# Design review: a minibinder against a universal stress protein

The starting design was a 70-residue helical minibinder that sat with its first, third and fourth helices against a universal stress protein from Betaproteobacteria. Nothing was measured at the bench: all structures and effects on binding were computed.

Target sequence: MYQKIFVAIDDSPTSQKALDEAIQLAKTSNAALCIAHAADESLLAQHGMGLGSYIDVDRTKQAIRDSSQALLDNAGKLAAAAGVNTETRLLEATDLRVAEQIAHGAEAFGADLIIVGTHGRRGFARLLVGSVAENLVRIAHTSLLMVRL

Starting design: PRFTAQHLVDFARKYIPSKFDEVWDLIKKMYDNGPTEENMKEYKKIFDKMDSEERKVWFLILIQIVVVHQ

The two are predicted to dock like this:
């Protein structure tokens, strides 16, 4: 029986389904829920991007943080409306891969279950496990639930 | 911030070419008017059809428009 559930989300449709399932499982299990998001700033770090010379890096990082916080706030409202004991967490360990940020955050929360969505690949196989979910299988010490569309 | 809508259109052509025909006009509209409720619905519709790498690029374009309009 799970007591502390950690769900990692982004703005994707598979992530929305993962959030919905996490809320329902936490509700039926009377578990605490932590909703987390890792803002992927890797595109800002790449020197080959065409906007690199034109963008204001500091203002862009702040806008990304604000957007990430809004995503978490909306998700937290959905969980609160369902009556779930919920907190939100913005994962900001910028030098770690997203999967490591999720695993570290889940461990810090004391999670006994991690929930993530899977991601499809463009123009090829319909149902491939995304790199975040694949890496979590390798590194997480906690039970992992992968949600498909 | 010393860029134009055409810089964002060129960025989209380079990094999300498979969706370029769907996005270029919307980029100009968002750049000219800022994020509105109406054009954000269209933004989200296209976003949901993208793979994870395309979504990162599409999101960065939106963020630049937000920065320009602050």
């Amino acid at each position: 029986m799970y007591q502390k559930i950690f769900v990692a989300i982004d703005d994707s449709p598979t992530s929305q389904k993962a959030l919905d399932e996490a809320i329902q499982l936490a509700k039926t299990s009377n578990a605490a829920l932590c909703i987390a998001h890792a803002a992927d700033e890797s595109l800002l770090a790449q020197h080959g991007m065409g906007l690199g010379s034109y963008i204001d890096v500091d203002r862009t990082k702040q806008a990304i943080r604000d957007s990430s916080q809004a995503l978490l706030d909306n998700a937290g409202k959905l969980a609160a409306a369902a009556g779930v004991n919920t907190e939100t967490r913005l994962l900001e360990a910028t030098d770690l891969r997203v999967a490591e940020q999720i695993a570290h955050g889940a461990e810090a929360f004391g999670a006994d279950l991690i929930i993530v969505g899977t991601h499809g690949r463009r123009g090829f196989a319909r149902l491939l496990v995304g790199s975040v979910a694949e890496n979590l299988v390798r590194i997480a010490h906690t039970s992992l639930l992968m949600v498909r569309l | 911030p010393r860029f134009t809508a055409q810089h964002l259109v060129d960025f989209a052509r380079k990094y999300i070419p498979s969706k370029f025909d769907e996005v270029w006009d919307l980029i100009k509209k968002m750049y000219d008017n800022g994020p509105t409720e109406e054009n954000m619905k269209e933004y989200k519709k296209i976003f949901d059809k993208m793979d994870s790498e395309e979504r990162k690029v599409w999101f960065l374009i939106l963020i630049q428009i937000v920065v320009v309009h602050q």

The binder's helix 4 laid F59, I63, Q64 and V67 along the target helix running from R59 to S67, while its K56 and L60 met target L43. Helix 1 and the preceding loop covered the target's G48 to Y54 stretch, and helix 3 lay against target D11 and P13. Each design below was made from, and compared with, the best design so far.

## F47S

Binder F47, in helix 3, rested against target D11. Replacing it with serine was computed to be favorable, and the mutation was carried forward. S47 only grazed D11, and binder Y15 gained a hydrogen bond to the backbone of target M49. A small polar group may suit the charged aspartate better than a phenyl ring does.

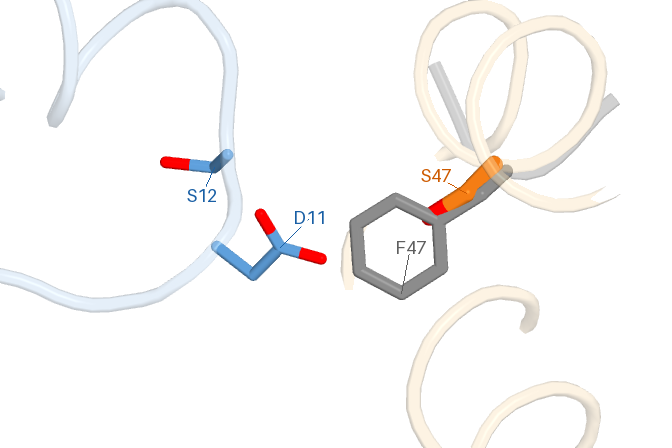
F47S beside target D11 and S12, with the old side chain in gray, the new one in orange and target residues in blue. These views use one predicted model apiece and draw its polar contacts as dashes; the discussion ignores those that don't recur across predictions.

## V67F

Near the end of helix 4, binder V67 touched target R59. The design with phenylalanine there was predicted to bind worse. The ring reached target T60 as well as R59, but binder I63 lost target I64, and binder Y15 traded target M49 for H47. The extra bulk probably disturbed how the binder sat.

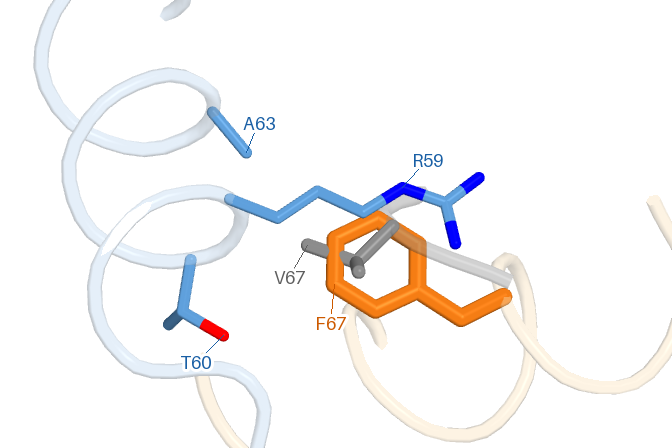
V67F with target R59, T60 and A63.

## H7Q

Binder H7, in helix 1, lay against target Y54. Glutamine in its place was expected to reduce affinity. Q7 made no lasting contact, and binder Y15 lost its hold on target M49. A flexible, polar amide seems a poor packing partner for the tyrosine ring.

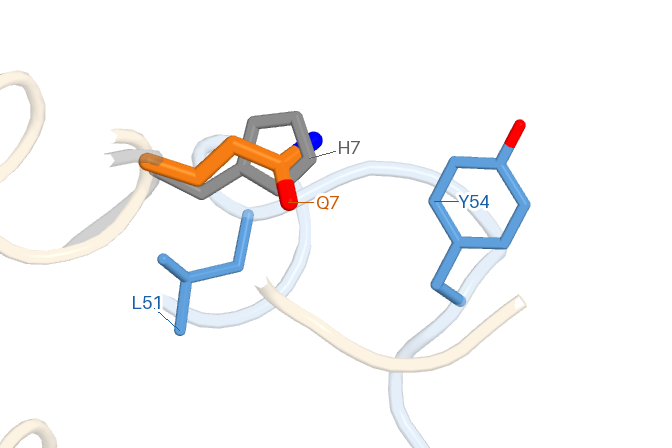
H7Q with target L51 and Y54.

## K56N

In helix 4, binder K56 formed a salt bridge with target D40 and leaned on L43. The change to asparagine was computed to be unfavorable. N56 touched target L43 and R121, but the bridge was gone, as was the one between binder K44 and target D11. Losing the charge that paired with D40 was the likely cost.

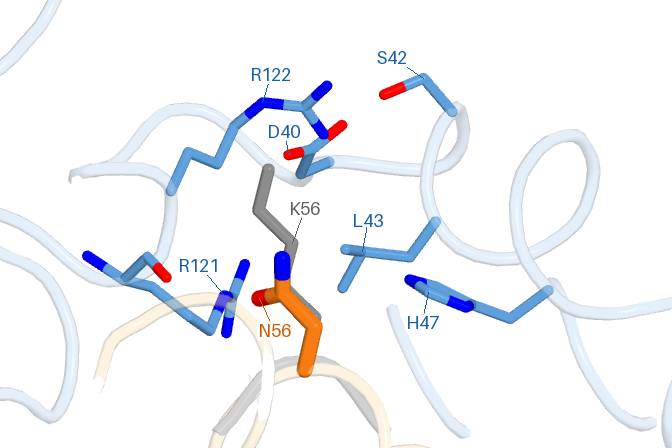
K56N among target residues including D40, L43 and R121.

## D51P

Binder D51, in the loop before helix 4, had no stable contact with the target. With proline there, the design was predicted to bind far worse. No reliable bound arrangement emerged. Proline restricts the backbone and may have distorted the link between two interface helices.

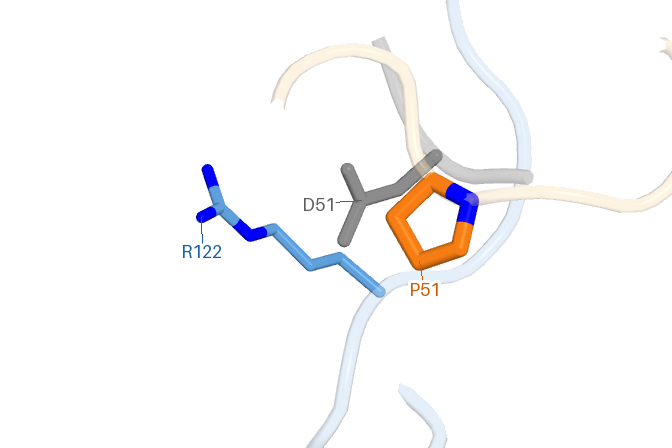
D51P near target R122, with the variant laid onto the earlier design's pose.

## E53W

Tryptophan replaced binder E53, which sat early in helix 4 without consistently touching the target. This was computed to be strongly unfavorable. The binder could not be placed with confidence, so contacts could not show whether added bulk or lost charge was responsible.

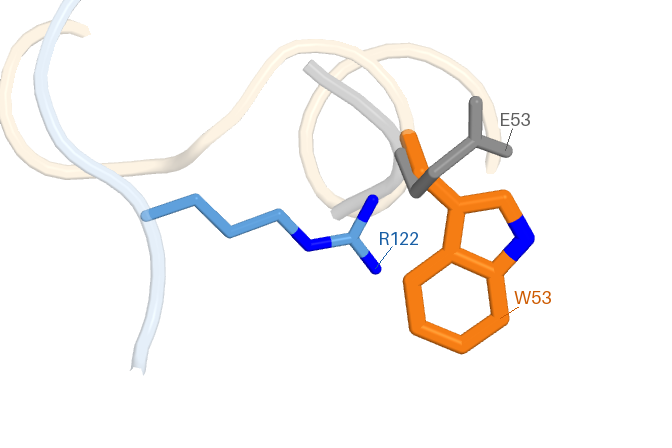
E53W near target R122, with the variant overlaid on the earlier design's pose.

## H7F

Binder H7, the neighbor of target Y54, was next changed to phenylalanine. The mutation was expected to reduce affinity sharply. The complex had no well-defined pose. Perhaps the site could not accommodate a rigid ring that was larger than histidine's and lacked its polar nitrogens.

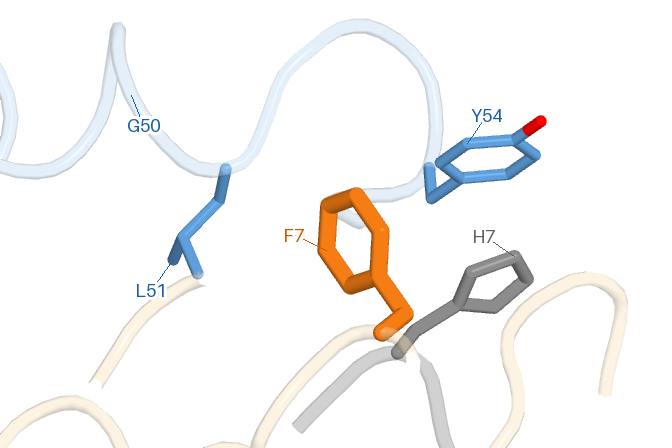
H7F with target G50, L51 and Y54.

## W24I

Binder W24, in helix 2, made no sustained contact with the target. The isoleucine variant was predicted to bind better and became the best design so far, carrying F47S/W24I. I24 did not engage the target either, so the contacts left the gain unexplained. An effect on the binder's own packing was possible.

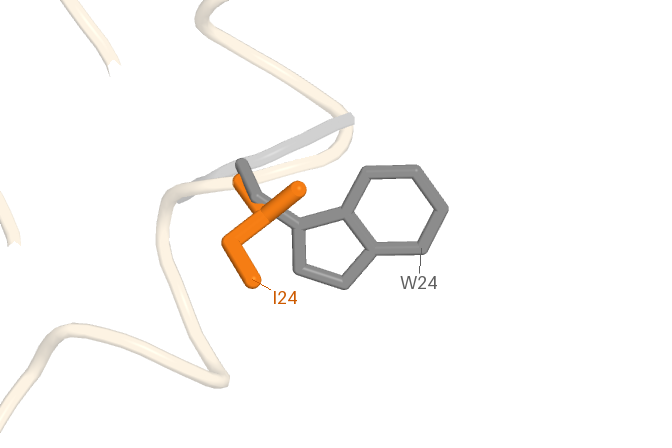
W24I, with no target residue close enough to be drawn.

## I63A

Binder I63, in helix 4, nestled among target T60, A63 and I64. Trimming it to alanine was computed to be highly unfavorable. No dependable pose remained, which suggested that a methyl group was too small to fill this largely nonpolar patch.

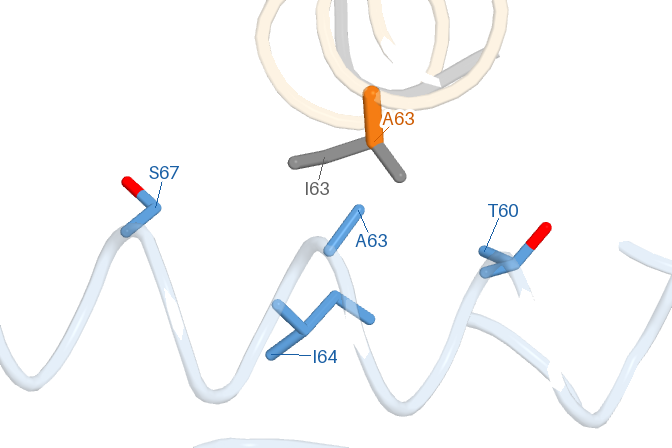
I63A with target T60, A63, I64 and S67.

## F3L

In the binder's N-terminal loop, F3 contacted target L51 and Y54. Leucine was expected to enhance affinity, and it was kept alongside F47S/W24I. L3 retained Y54 but no longer reached L51. A smaller hydrophobic side chain may have fitted more easily beside the tyrosine, although the contacts alone did not account for the gain.

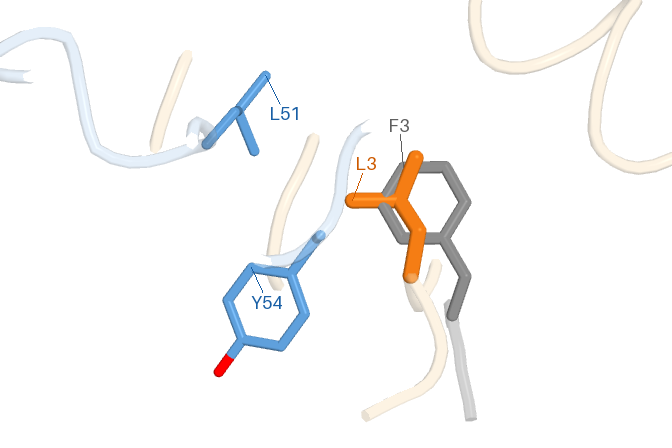
F3L with target L51 and Y54.

## V67Y

Binder V67, still against target R59, was changed to tyrosine. This design was predicted to bind far worse, and its position on the target was uncertain. Together with V67F, it suggested that this end of helix 4 had little room for an aromatic ring.

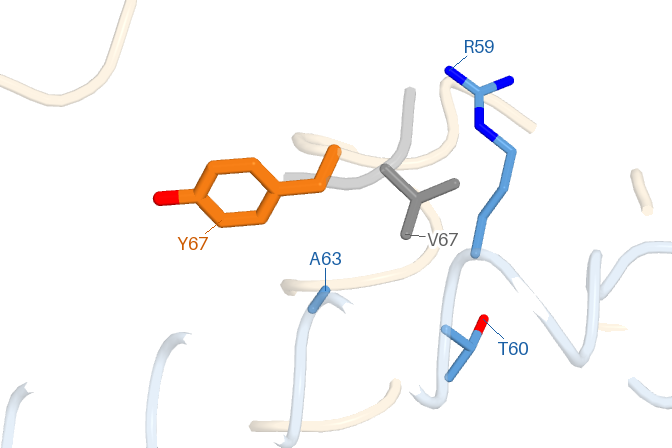
V67Y near target R59, T60 and A63, with the variant laid onto the earlier design's pose.

## K56I

Isoleucine replaced binder K56, which paired with target D40 and touched L43. The mutation was computed to be very unfavorable. I56 kept L43 but could not form the salt bridge, the binder shifted, and its Y15 lost a hydrogen bond to the backbone of target G48. Both neutral replacements preserved contact with L43, which pointed to charge as the missing ingredient.

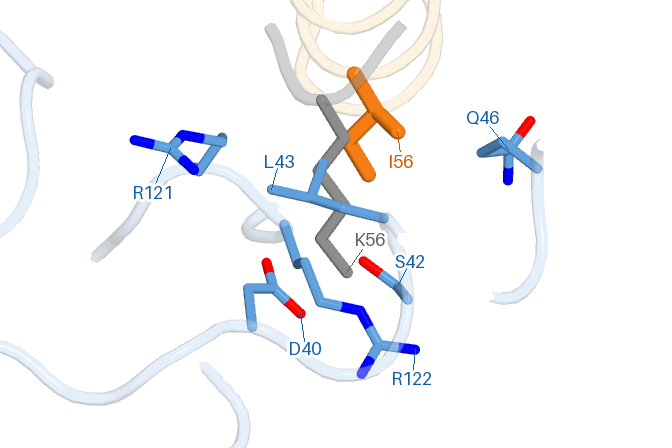
K56I among target residues including D40, L43 and Q46.

## I63H

Binder I63, seated on target T60, A63 and I64, was changed to histidine. This was expected to reduce affinity. H63 kept A63 and I64 and hydrogen-bonded to target S67, but lost T60. Binder F59 also left S67, and the bonds from binder Y15 to target G48 and the salt bridge from binder K44 to target D11 were lost. Taken with I63A, the result suggested that a new hydrogen bond could not replace a well-fitted aliphatic side chain.

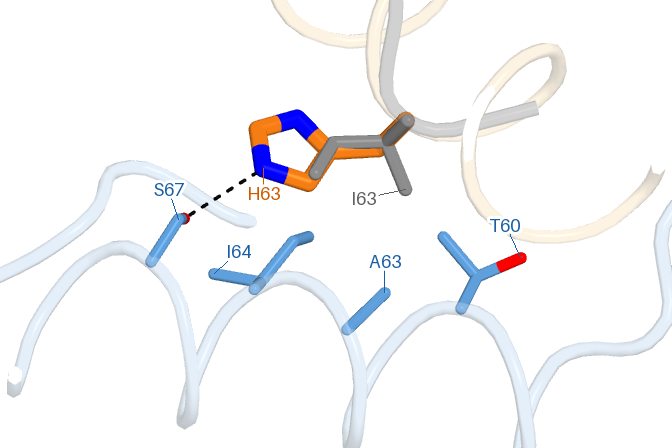
I63H with target T60, A63, I64 and S67.

## Y15E

Binder Y15, in helix 1, hydrogen-bonded to the backbone of target G48 and rested on M49. With glutamate there, the design was predicted to bind about as well, and tyrosine was retained. E15 had no persistent contact, and the salt bridge from binder K56 to target D40 disappeared. However, binder L8 gained target L51, and binder F11 exchanged target M49 for H47 and G50. That repacking may have offset the losses.

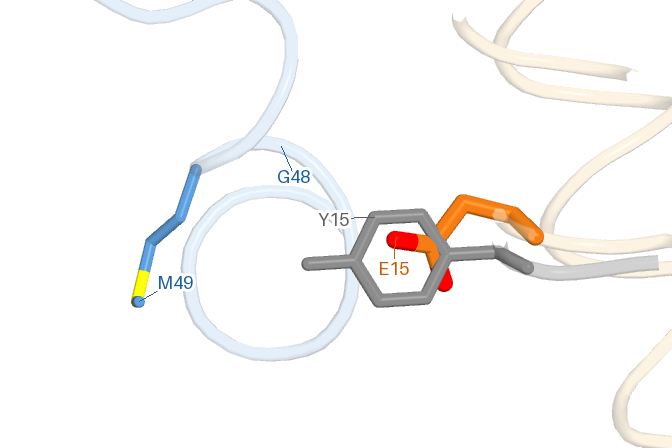
Y15E with target G48 and M49.

## H7M

In the best design so far, binder H7 both touched target Y54 and hydrogen-bonded to it. A change to methionine was computed to be roughly neutral and was not carried forward. M7 kept the packing without the hydrogen bond. Given the glutamine and phenylalanine results, a comfortable fit against Y54 appeared to matter more than that bond.

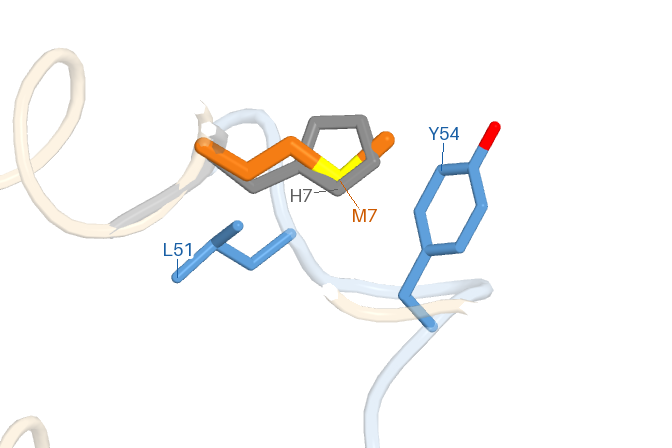
H7M with target L51 and Y54.

## R2H

Binder R2, in the N-terminal loop, only brushed target Y54. Histidine was expected to leave affinity essentially unchanged, so arginine stayed. H2 made the same glancing contact, and probably neither side chain contributed much to the interface.

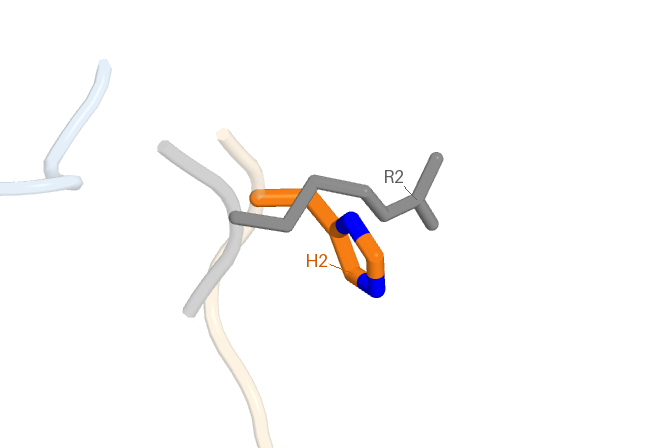
R2H, with no target residue near enough to be drawn.

## Q70V

The binder's last residue, Q70, lightly touched target R59 and A63. Valine there was computed to be unfavorable. V70 grazed only R59. Farther away, binder F11 and Y15 moved from target M49 to H47, and Y15 lost its bond to target G48. A polar terminus may be preferable, though the local contacts did not explain these distant changes.

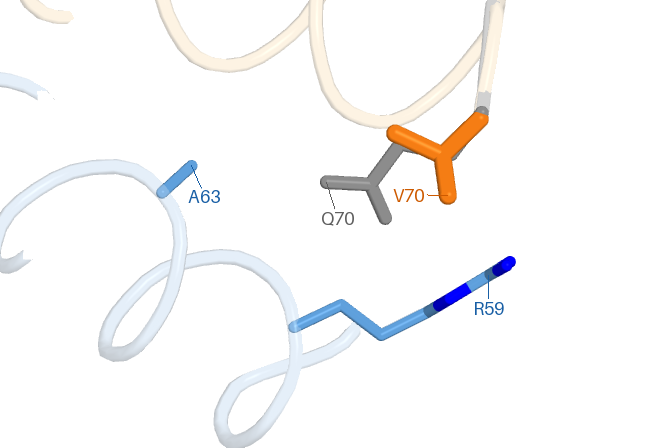
Q70V with target R59 and A63.

## Q70W

Binder Q70, at the fringe of target R59 and A63, was also changed to tryptophan. The design was predicted to bind much worse. W70 found no stable partner and the pose shifted. Binder F11 and Y15 again lost target M49, and the bond to target G48 broke, despite gains such as binder L8 meeting target L51. As with valine, a hydrophobic end may have encouraged a poorer seating.

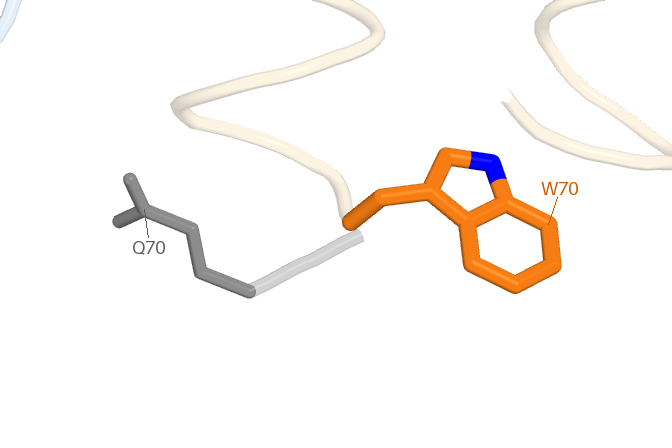
Q70W, with the old binder laid onto the new pose and no target residue close enough to be drawn.

## F3L/W24I/F47S

The best design overall carried F3L/W24I/F47S. It was predicted to bind far better than the start, with a confidently modelled interface.

Final design: PRLTAQHLVDFARKYIPSKFDEVIDLIKKMYDNGPTEENMKEYKKISDKMDSEERKVWFLILIQIVVVHQ

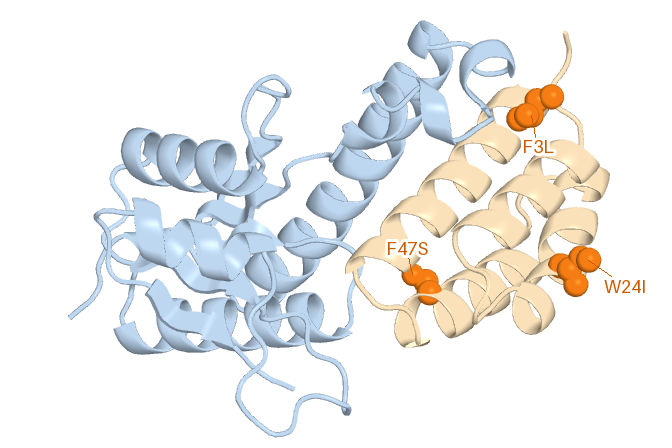
The final complex, with the target in pale blue, the binder in pale orange and the F3L/W24I/F47S side chains as orange spheres.

## What this target wants from a binder

On binder helix 4, the predictions favored a branched aliphatic residue at 63 against target T60, A63 and I64, a compact one at 67 against target R59, and a positive charge at 56 facing target D40. Binder K44, F59, L60 and Q64 also held their contacts in the final design but were never varied.

Around target Y54, the predictions favored leucine over phenylalanine at binder position 3, and histidine or methionine at 7. Serine was preferred to phenylalanine at binder position 47, beside target D11, and isoleucine to tryptophan at 24, away from the interface. Binder positions 2 and 15 each tolerated the one mutation tried.

The predictions argued against aromatic rings at binder position 67, phenylalanine or glutamine at 7, a small or polar residue at 63, and neutral residues at 56. They also disfavored proline at 51, tryptophan at 53 and hydrophobic residues at 70, so having little contact with the target did not make a position safe to change.